# Mutations in a nanobody against a peptidoglycan binding-like domain

The starting design was a 126-residue nanobody (VHH) modelled against a peptidoglycan binding-like domain-containing protein from Gammaproteobacteria. Structures and outcomes were all computed, so every change in binding described here is a prediction rather than a measurement. Residues are numbered sequentially along each chain, not by an antibody scheme.

Target sequence: MVSWPREDLPLSRSERIELQTLLSARQYDAGAPDGIIGANTRKAIRSAQQSFGWPADGYPTHELLENLRKPVGQ

Starting design: QVQLVESGGGLVQPGGSLRLSCAASGSISGYTIRGWYRQAPGKQRELVAHILSDGFENYADSVKGRFTISRDNAKNTVYLQMNSLKPEDTAVYYCNELRVGPRRGSPSSYKAEESWGQGTQVTVSS

Computed backbone of the complex, before any changes:
Amino acid sequence: MVSWPREDLPLSRSERIELQTLLSARQYDAGAPDGIIGANTRKAIRSAQQSFGWPADGYPTHELLENLRKPVGQ
Amino acid sequence: QVQLVESGGGLVQPGGSLRLSCAASGSISGYTIRGWYRQAPGKQRELVAHILSDGFENYADSVKGRFTISRDNAKNTVYLQMNSLKPEDTAVYYCNELRVGPRRGSPSSYKAEESWGQGTQVTVSS
């Protein structure tokens, strides 16, 4: 039996704000940490994805958030 | 620059409890994420728990149900209550703060500053 990972669900507002904050910590300007996934945030997402060697699709996934929670440089 | 000062580490028996404190000097303005990381010998530093400015809390799976993060904004202090401690919790615990605000001179762009404490040793051993 295969279950869908939680990573397919949309991020909550708190998780989106956390995402924007963690992106800014990696020097990817994600705009205000207000939970609105706009163009600045999507650009920051793509930059982070590229730095991880991932497809840079700009999607704010749980997998991305979990990876950003690691200390910078890990 | 913000300075973070940890306290509360020490030696404790398995099943025991400790409470870590992290006091920050300076302003708490801007959006913050504050929390605790730990590093055991020979391992990478890992997130233990953090708390967002809006009060949302995240925990590593290995500590969920045993550790509780909290904050006291009046004292500019974040706490980690560690219960039911196990030998695998042995590590140096570091507090961390990310602070995000508008850039000076370019208020439509945002920057973050990251601060780390010096670390406090937690040892769980009989």

The nanobody sat across a target helix running through Ser14, Glu18, Thr21 and Ala25. In CDR1, Tyr31 and Ile33 flanked the target's Thr21. In CDR2, His50 and Asn58 hydrogen-bonded to the target's Glu18, with Leu52, Asp54 and Phe56 gathered around its Ser14. CDR3 covered the far end of the helix and the following target loop, from Asp29 to Pro33. The nanobody's framework residues Tyr37, Arg45 and Leu47 rested against the target near Arg69 and Pro71.

Each variant was built from, and compared with, the best design so far, called the working design.

## I33W + A112S

I33W + A112S decreased predicted affinity. Binder Ile33 had touched the target's Glu18, Thr21 and Leu22, whereas tryptophan missed Glu18. Ser112 hydrogen-bonded to the backbone of target Ser24 but gave up alanine's contact with Ala25. The binder's Tyr31 and Tyr110 also lost some packing, suggesting that the added bulk disturbed the fit.

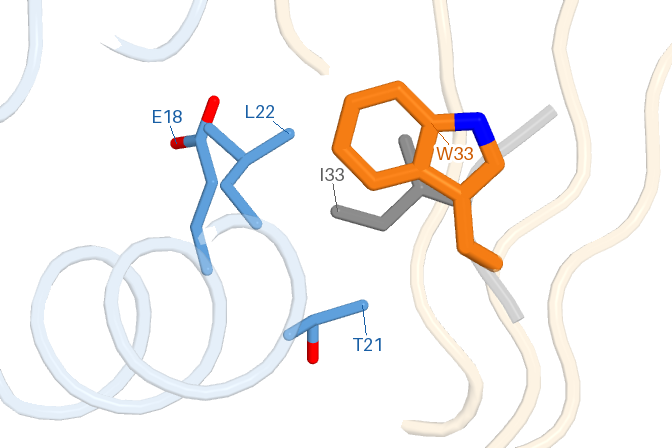
I33W beside target Glu18, Thr21 and Leu22, with the old side chain in gray, the new one in orange and target residues in blue. These views use one predicted model apiece and draw its polar contacts as dashes; the text counts only contacts that most of the models share.

## N58W + V100Y + Y110K

With N58W + V100Y + Y110K, predicted affinity decreased sharply, and the nanobody could not be placed reliably. The mutations replaced a hydrogen-bonding partner of target Glu18 and Arg69, a compact side chain against Thr21, Ser24 and Pro33, and a ring lying on the Gly31–Pro33 loop. Which mattered most could not be determined.

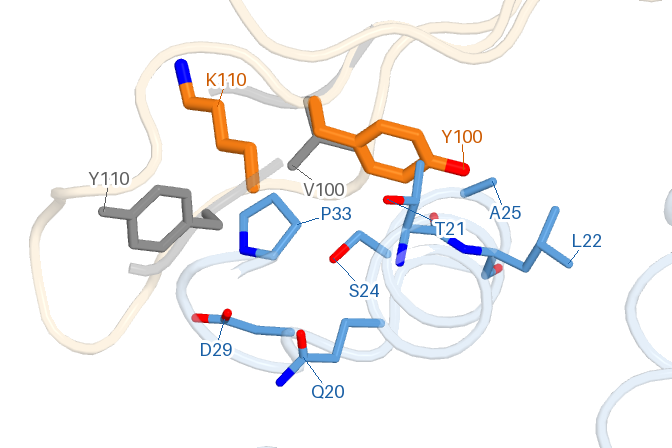
V100Y and Y110K, with the variant overlaid on the earlier pose, near target Thr21, Ser24, Asp29 and Pro33.

## L98I + A112G

L98I + A112G increased predicted affinity and became the working design. Binder Ile98 kept leucine's contact with target Ala25. Alanine at 112 had rested on target Ser24 and Ala25; glycine instead used its backbone to hydrogen-bond to the Ser24 backbone and to Gln27. Removing the methyl group plausibly let CDR3 approach the helix end, although the isoleucine may also have contributed.

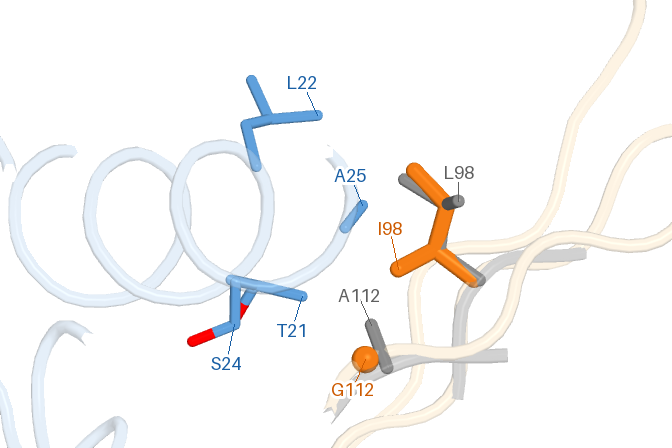
A112G and L98I with target Thr21, Leu22, Ser24 and Ala25.

## H50Y + F56T

A large decrease in predicted affinity followed H50Y + F56T. Binder Tyr50 preserved histidine's hydrogen bond to target Glu18 and added one to Arg69. Thr56 stayed against target Ser14, as phenylalanine had, and also hydrogen-bonded to it. These apparently favorable contacts did not explain the loss.

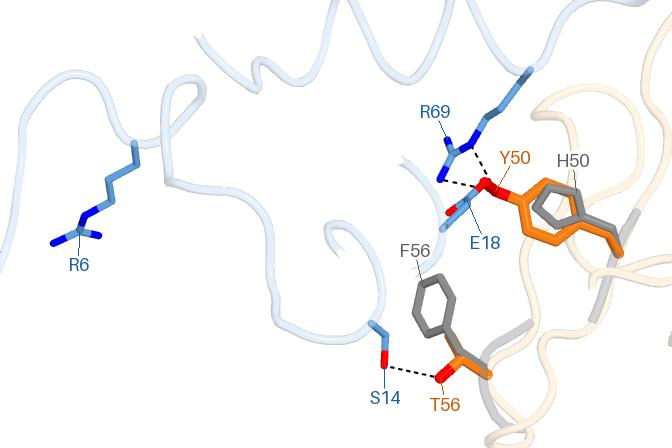
F56T and H50Y with target Ser14, Glu18 and Arg69.

## V100S + R103L

Predicted affinity decreased with V100S + R103L. Binder Val100 had packed among the target's Thr21, Ser24 and Pro33, but serine reached only Thr21, and binder Ile98 came away from Ala25. Arg103 had merely grazed target Gln27, and leucine made no lasting contact, so lost nonpolar packing around position 100 seemed the likelier cause.

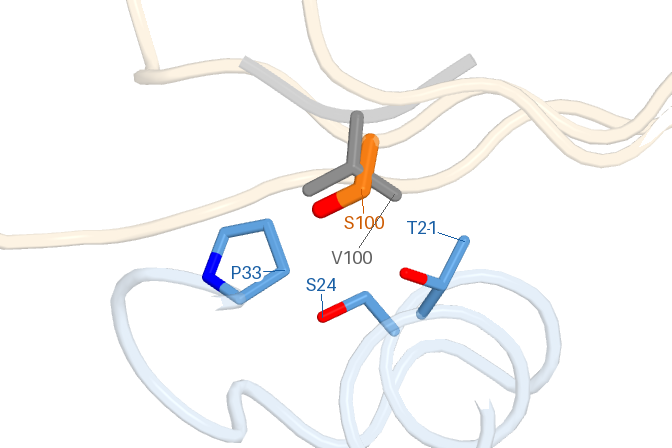
V100S with target Thr21, Ser24 and Pro33.

## N58Y + S108G + Y110W

N58Y + S108G + Y110W brought an increase in predicted affinity, and all three mutations were carried forward. Binder Asn58 by now only brushed target Arg69, whereas tyrosine packed against it, a common pairing of ring and arginine. Trp110 kept tyrosine's backbone hydrogen bond to target Asp29 and laid a larger ring on Gly31, Ala32 and Pro33. Gly108 skimmed Asp29, where serine had made no stable contact. Broader aromatic packing may explain the gain, but no mutation was tested alone.

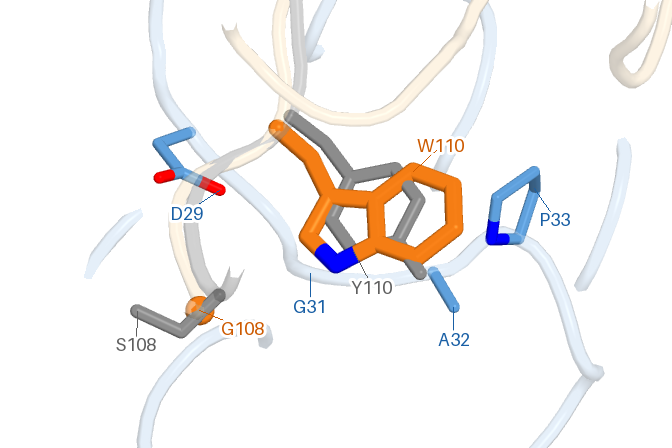
Y110W and S108G with target Asp29, Gly31, Ala32 and Pro33.

## Y58W + G108P + G112I

For Y58W + G108P + G112I, predicted affinity decreased steeply. Binder Trp58 still lay against target Arg69, while Pro108 lost glycine's slight touch on Asp29. Ile112 packed on target Ser24 and Ala25 at the cost of glycine's backbone hydrogen bonds, and binder Trp110 lost its bond to Asp29. A branched side chain may have propped CDR3 away from the target, and proline may have constrained the loop.

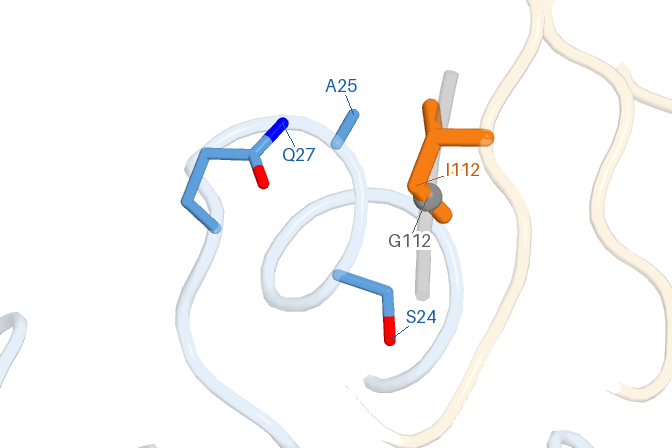
G112I with target Ser24, Ala25 and Gln27.

## Y31F + L52Y + Y58K

Y31F + L52Y + Y58K greatly decreased predicted affinity. Binder Phe31 lost tyrosine's packing on target Ile17, Thr21 and Pro33. Tyr52 kept leucine's contacts with target Ser14 and Glu18, adding Ile17 and a hydrogen bond to the Ser14 backbone. Lys58 formed a salt bridge with target Glu15 but put a positive charge near Arg69, where the ring had been. That repulsion and the displaced residue 31 may have outweighed the new contacts.

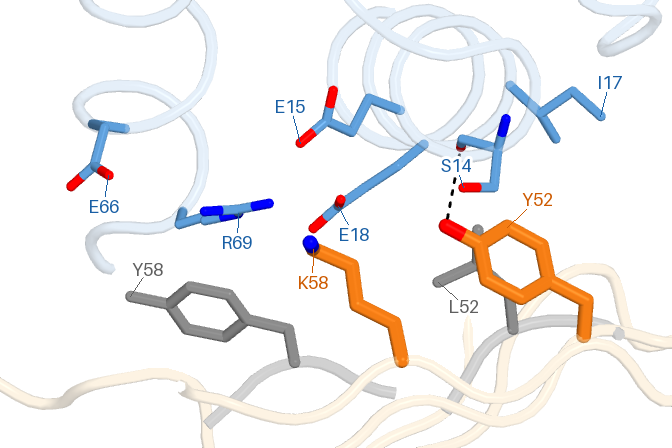
L52Y and Y58K with target Ser14, Glu15, Ile17, Glu18 and Arg69.

## Y58L + W110E + G112R

Y58L + W110E + G112R caused a large decrease in predicted affinity. The pose shifted, taking binder residue 58 from target Arg69 to Ser14, Glu15 and Glu18. Glu110 left the loop that tryptophan had covered. Arg112 traded glycine's hydrogen bonds for others to the backbone of target Leu68 and Lys70, and sat near the like-charged Arg26. Both CDR3 anchors were gone, which probably allowed the movement.

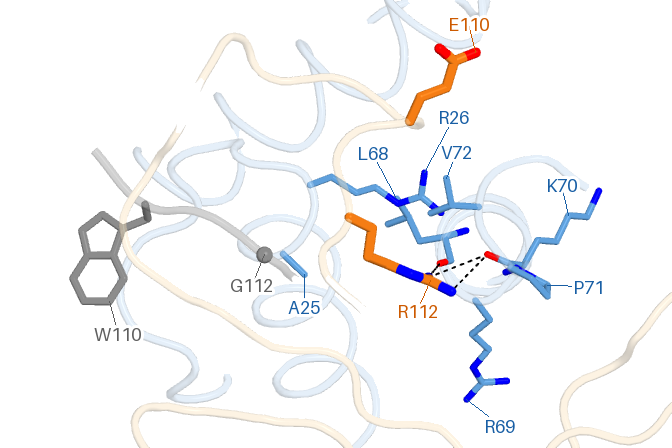
G112R and W110E, with the old binder overlaid on the new pose, near target Ala25, Arg26, Leu68, Lys70 and Val72.

## Y31F + H50G

The pair Y31F + H50G decreased predicted affinity. This time binder Phe31 retained tyrosine's contacts with target Ile17, Thr21 and Pro33. Gly50 lost histidine's packing and hydrogen bond with target Glu18, and binder Tyr58 took up both. The contacts pointed to the missing histidine as the main cost, though the lost hydroxyl at 31 could not be excluded.

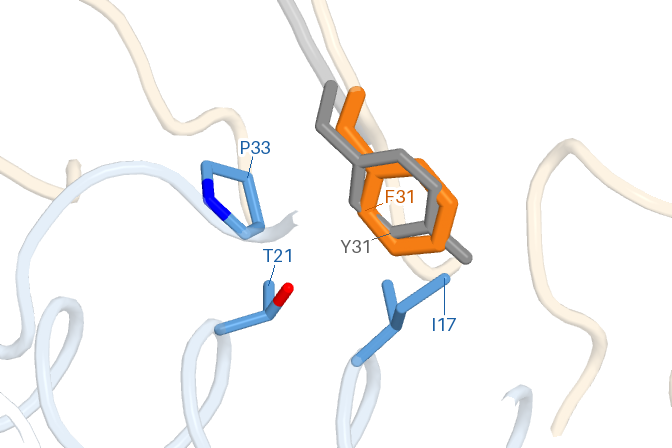
Y31F with target Ile17, Thr21 and Pro33.

## Y58W + E114I

Y58W + E114I left predicted affinity about the same, and the working design was kept. Binder Trp58 packed on target Arg69 as tyrosine had, although binder Tyr37 lost a hydrogen bond to that residue's backbone. Ile114 reached target Ala25, whereas glutamate had only grazed Val72. The small gains and losses may have cancelled.

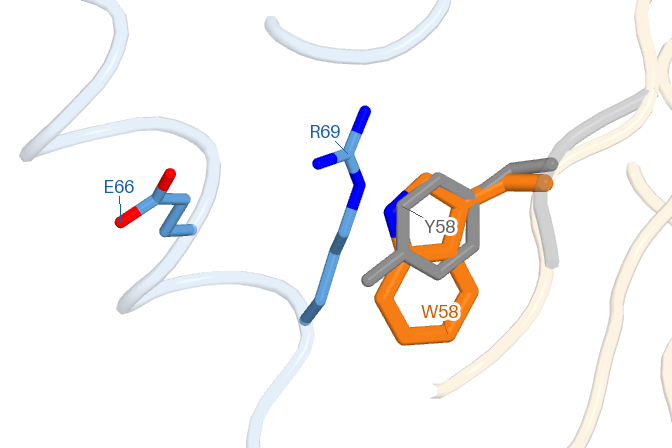
Y58W with target Glu66 and Arg69.

## Y58E + G112W

Under Y58E + G112W, predicted affinity decreased markedly, and the nanobody adopted a different pose. Binder Glu58 did not pair with target Arg69, hydrogen-bonding instead to Arg13 and Ser14. Trp112 lay on target Ile17, Glu18 and Thr21, away from glycine's partners Ser24 and Gln27. The original site probably had no room for so large a ring.

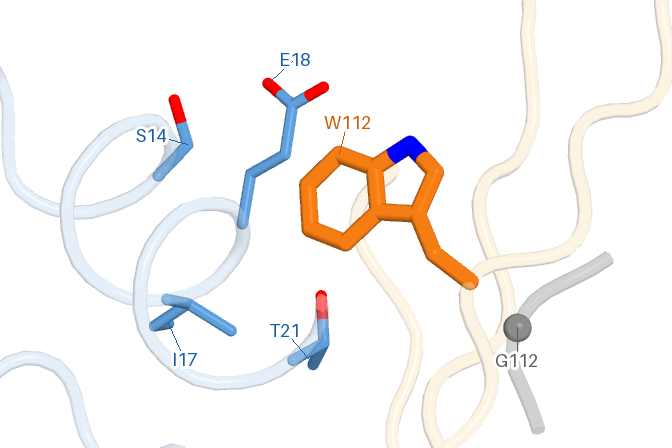
G112W, with the old binder overlaid on the new pose, near target Ser14, Ile17, Glu18 and Thr21.

## Y58W + S109H

Predicted affinity was essentially unchanged by Y58W + S109H, which was not adopted. Binder His109 hydrogen-bonded to target Asp29 just as serine had. Trp58 again kept the packing on target Arg69, and binder Tyr37 again lost its bond there. Together with Y58W + E114I, this suggested that either ring could serve at 58.

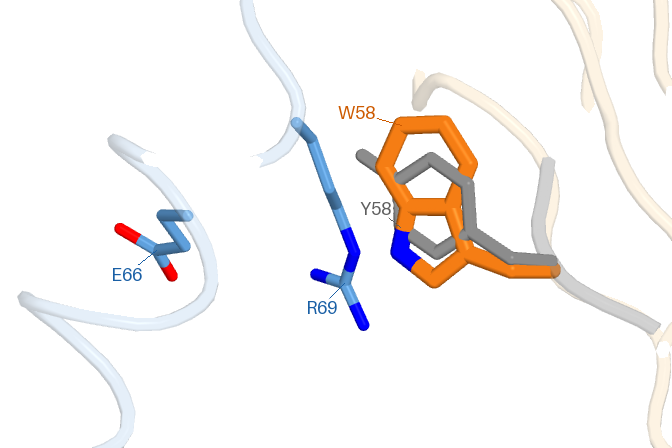
Y58W with target Glu66 and Arg69.

## Y31I + H50K

With Y31I + H50K, predicted affinity decreased. Binder Ile31 did not sustain tyrosine's contacts with target Ile17, Thr21 and Pro33. Lys50 replaced histidine's hydrogen bond to target Glu18 with a salt bridge, but also came close to Arg69. The neighboring positive charge may have offset the benefit of pairing with the glutamate.

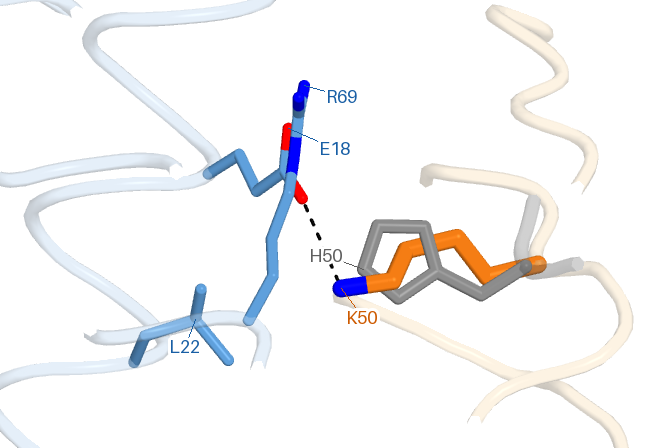
H50K with target Glu18, Leu22 and Arg69.

## H50N + L52H + D54N

H50N + L52H + D54N produced a decrease in predicted affinity. Binder Asn50 kept the hydrogen bond to target Glu18 without histidine's packing. His52 touched Glu18 but, unlike leucine, missed Ser14, and Asn54 lost aspartate's hydrogen bond to that serine. Binder Ile33 also left target Leu22. The loss may have reflected a generally looser fit along the helix.

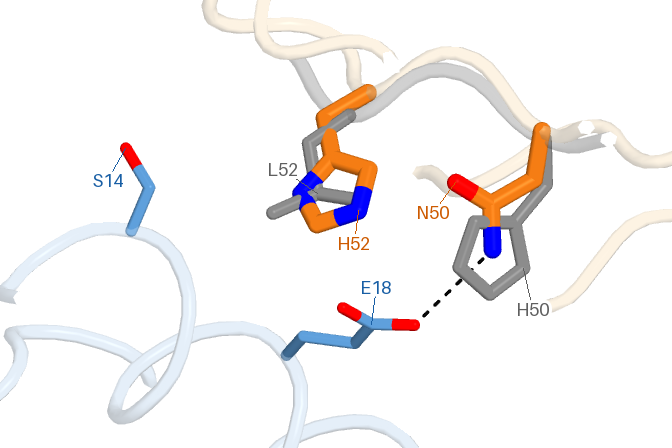
L52H and H50N with target Ser14 and Glu18.

## Y31N + L52N + I98N

Predicted affinity decreased drastically with Y31N + L52N + I98N, and no dependable pose emerged. The three original binder side chains had together covered the target helix from Ser14 to Ala25, with Tyr31 also reaching Pro33. Small polar amides probably could not replace that much packing, though their separate effects were unknown.

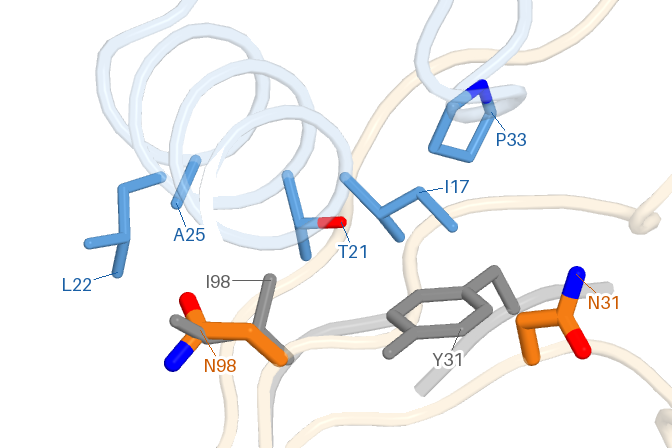
I98N and Y31N, with the variant overlaid on the earlier pose, near target Ile17, Thr21, Leu22, Ala25 and Pro33.

## L52Y + W110H

L52Y + W110H led to a severe decrease in predicted affinity. The pose shifted, moving binder residue 52 from target Ser14 and Glu18 to Arg16, Ile36 and Ile37. His110 abandoned the Asp29–Pro33 loop for target Thr61 and Glu63, and binder His50 lost Glu18. Since Tyr52 had stayed in place in an earlier variant, the smaller, more polar ring at 110 was the likelier cause of the shift.

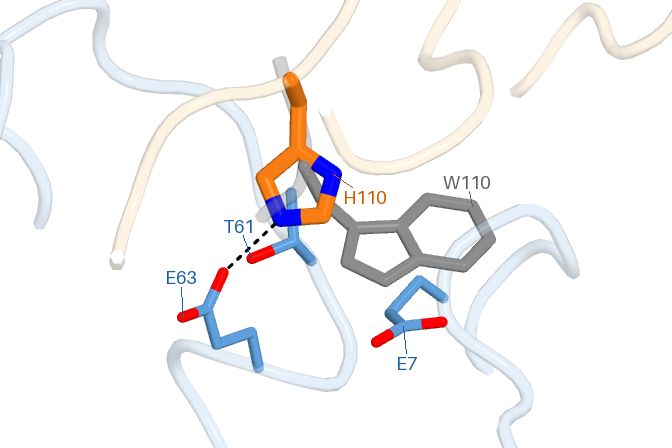
W110H, with the old binder overlaid on the new pose, near target Glu7, Thr61 and Glu63.

## I33L + L52D

I33L + L52D increased predicted affinity and became the working design. Binder Leu33 kept only Thr21 of isoleucine's three target contacts. Asp52 gave up leucine's packing on target Ser14 and Glu18 and just brushed Ile17. Binder Phe56 gained packing on Glu18, while Asp54 lost its hydrogen bond to Ser14. With more contacts lost than gained, the interface offered no clear explanation.

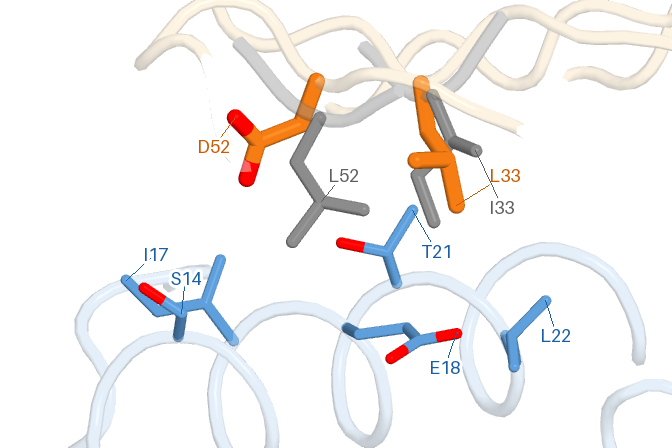
I33L and L52D with target Ser14, Ile17, Glu18, Thr21 and Leu22.

## The final design

The best design overall carried I33L + L52D + N58Y + L98I + S108G + Y110W + A112G. Its interface was modelled with confidence, and its predicted affinity showed a large increase over the start.

Final design: QVQLVESGGGLVQPGGSLRLSCAASGSISGYTLRGWYRQAPGKQRELVAHIDSDGFEYYADSVKGRFTISRDNAKNTVYLQMNSLKPEDTAVYYCNEIRVGPRRGSPGSWKGEESWGQGTQVTVSS

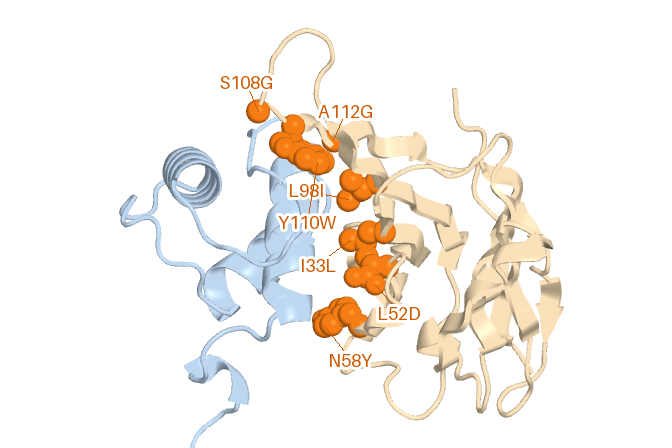
The whole final complex, with the target in pale blue, the binder in pale orange and side chains that differ from the start as orange spheres.

## What this target wants from a binder

The predictions favored close packing along the target helix and the loop after it. In the binder's CDR3, that meant tryptophan at 110 over target Gly31–Pro33, compact nonpolar residues at 98 and 100 around Thr21, and glycine at 112, whose backbone bonded to Ser24 and Gln27. Serine or histidine at 109 could hydrogen-bond to target Asp29.

In CDR1 and CDR2, they favored tyrosine at 31 against target Ile17, Thr21 and Pro33, leucine at 33, histidine at 50 on Glu18, phenylalanine at 56 beside Ser14, and tyrosine or tryptophan at 58 against Arg69. Packing at 52 appeared dispensable, at least alongside Leu33. The binder's framework completed the interface around target Arg69 and Pro71.

The predictions disfavored bulk at 112, charged residues or histidine at 110, serine or tyrosine at 100, and lysine at 50 or 58 near target Arg69. Added hydrogen bonds or salt bridges did not by themselves signal an increase in predicted affinity. Because mutations always came in groups, each of these preferences remained an inference.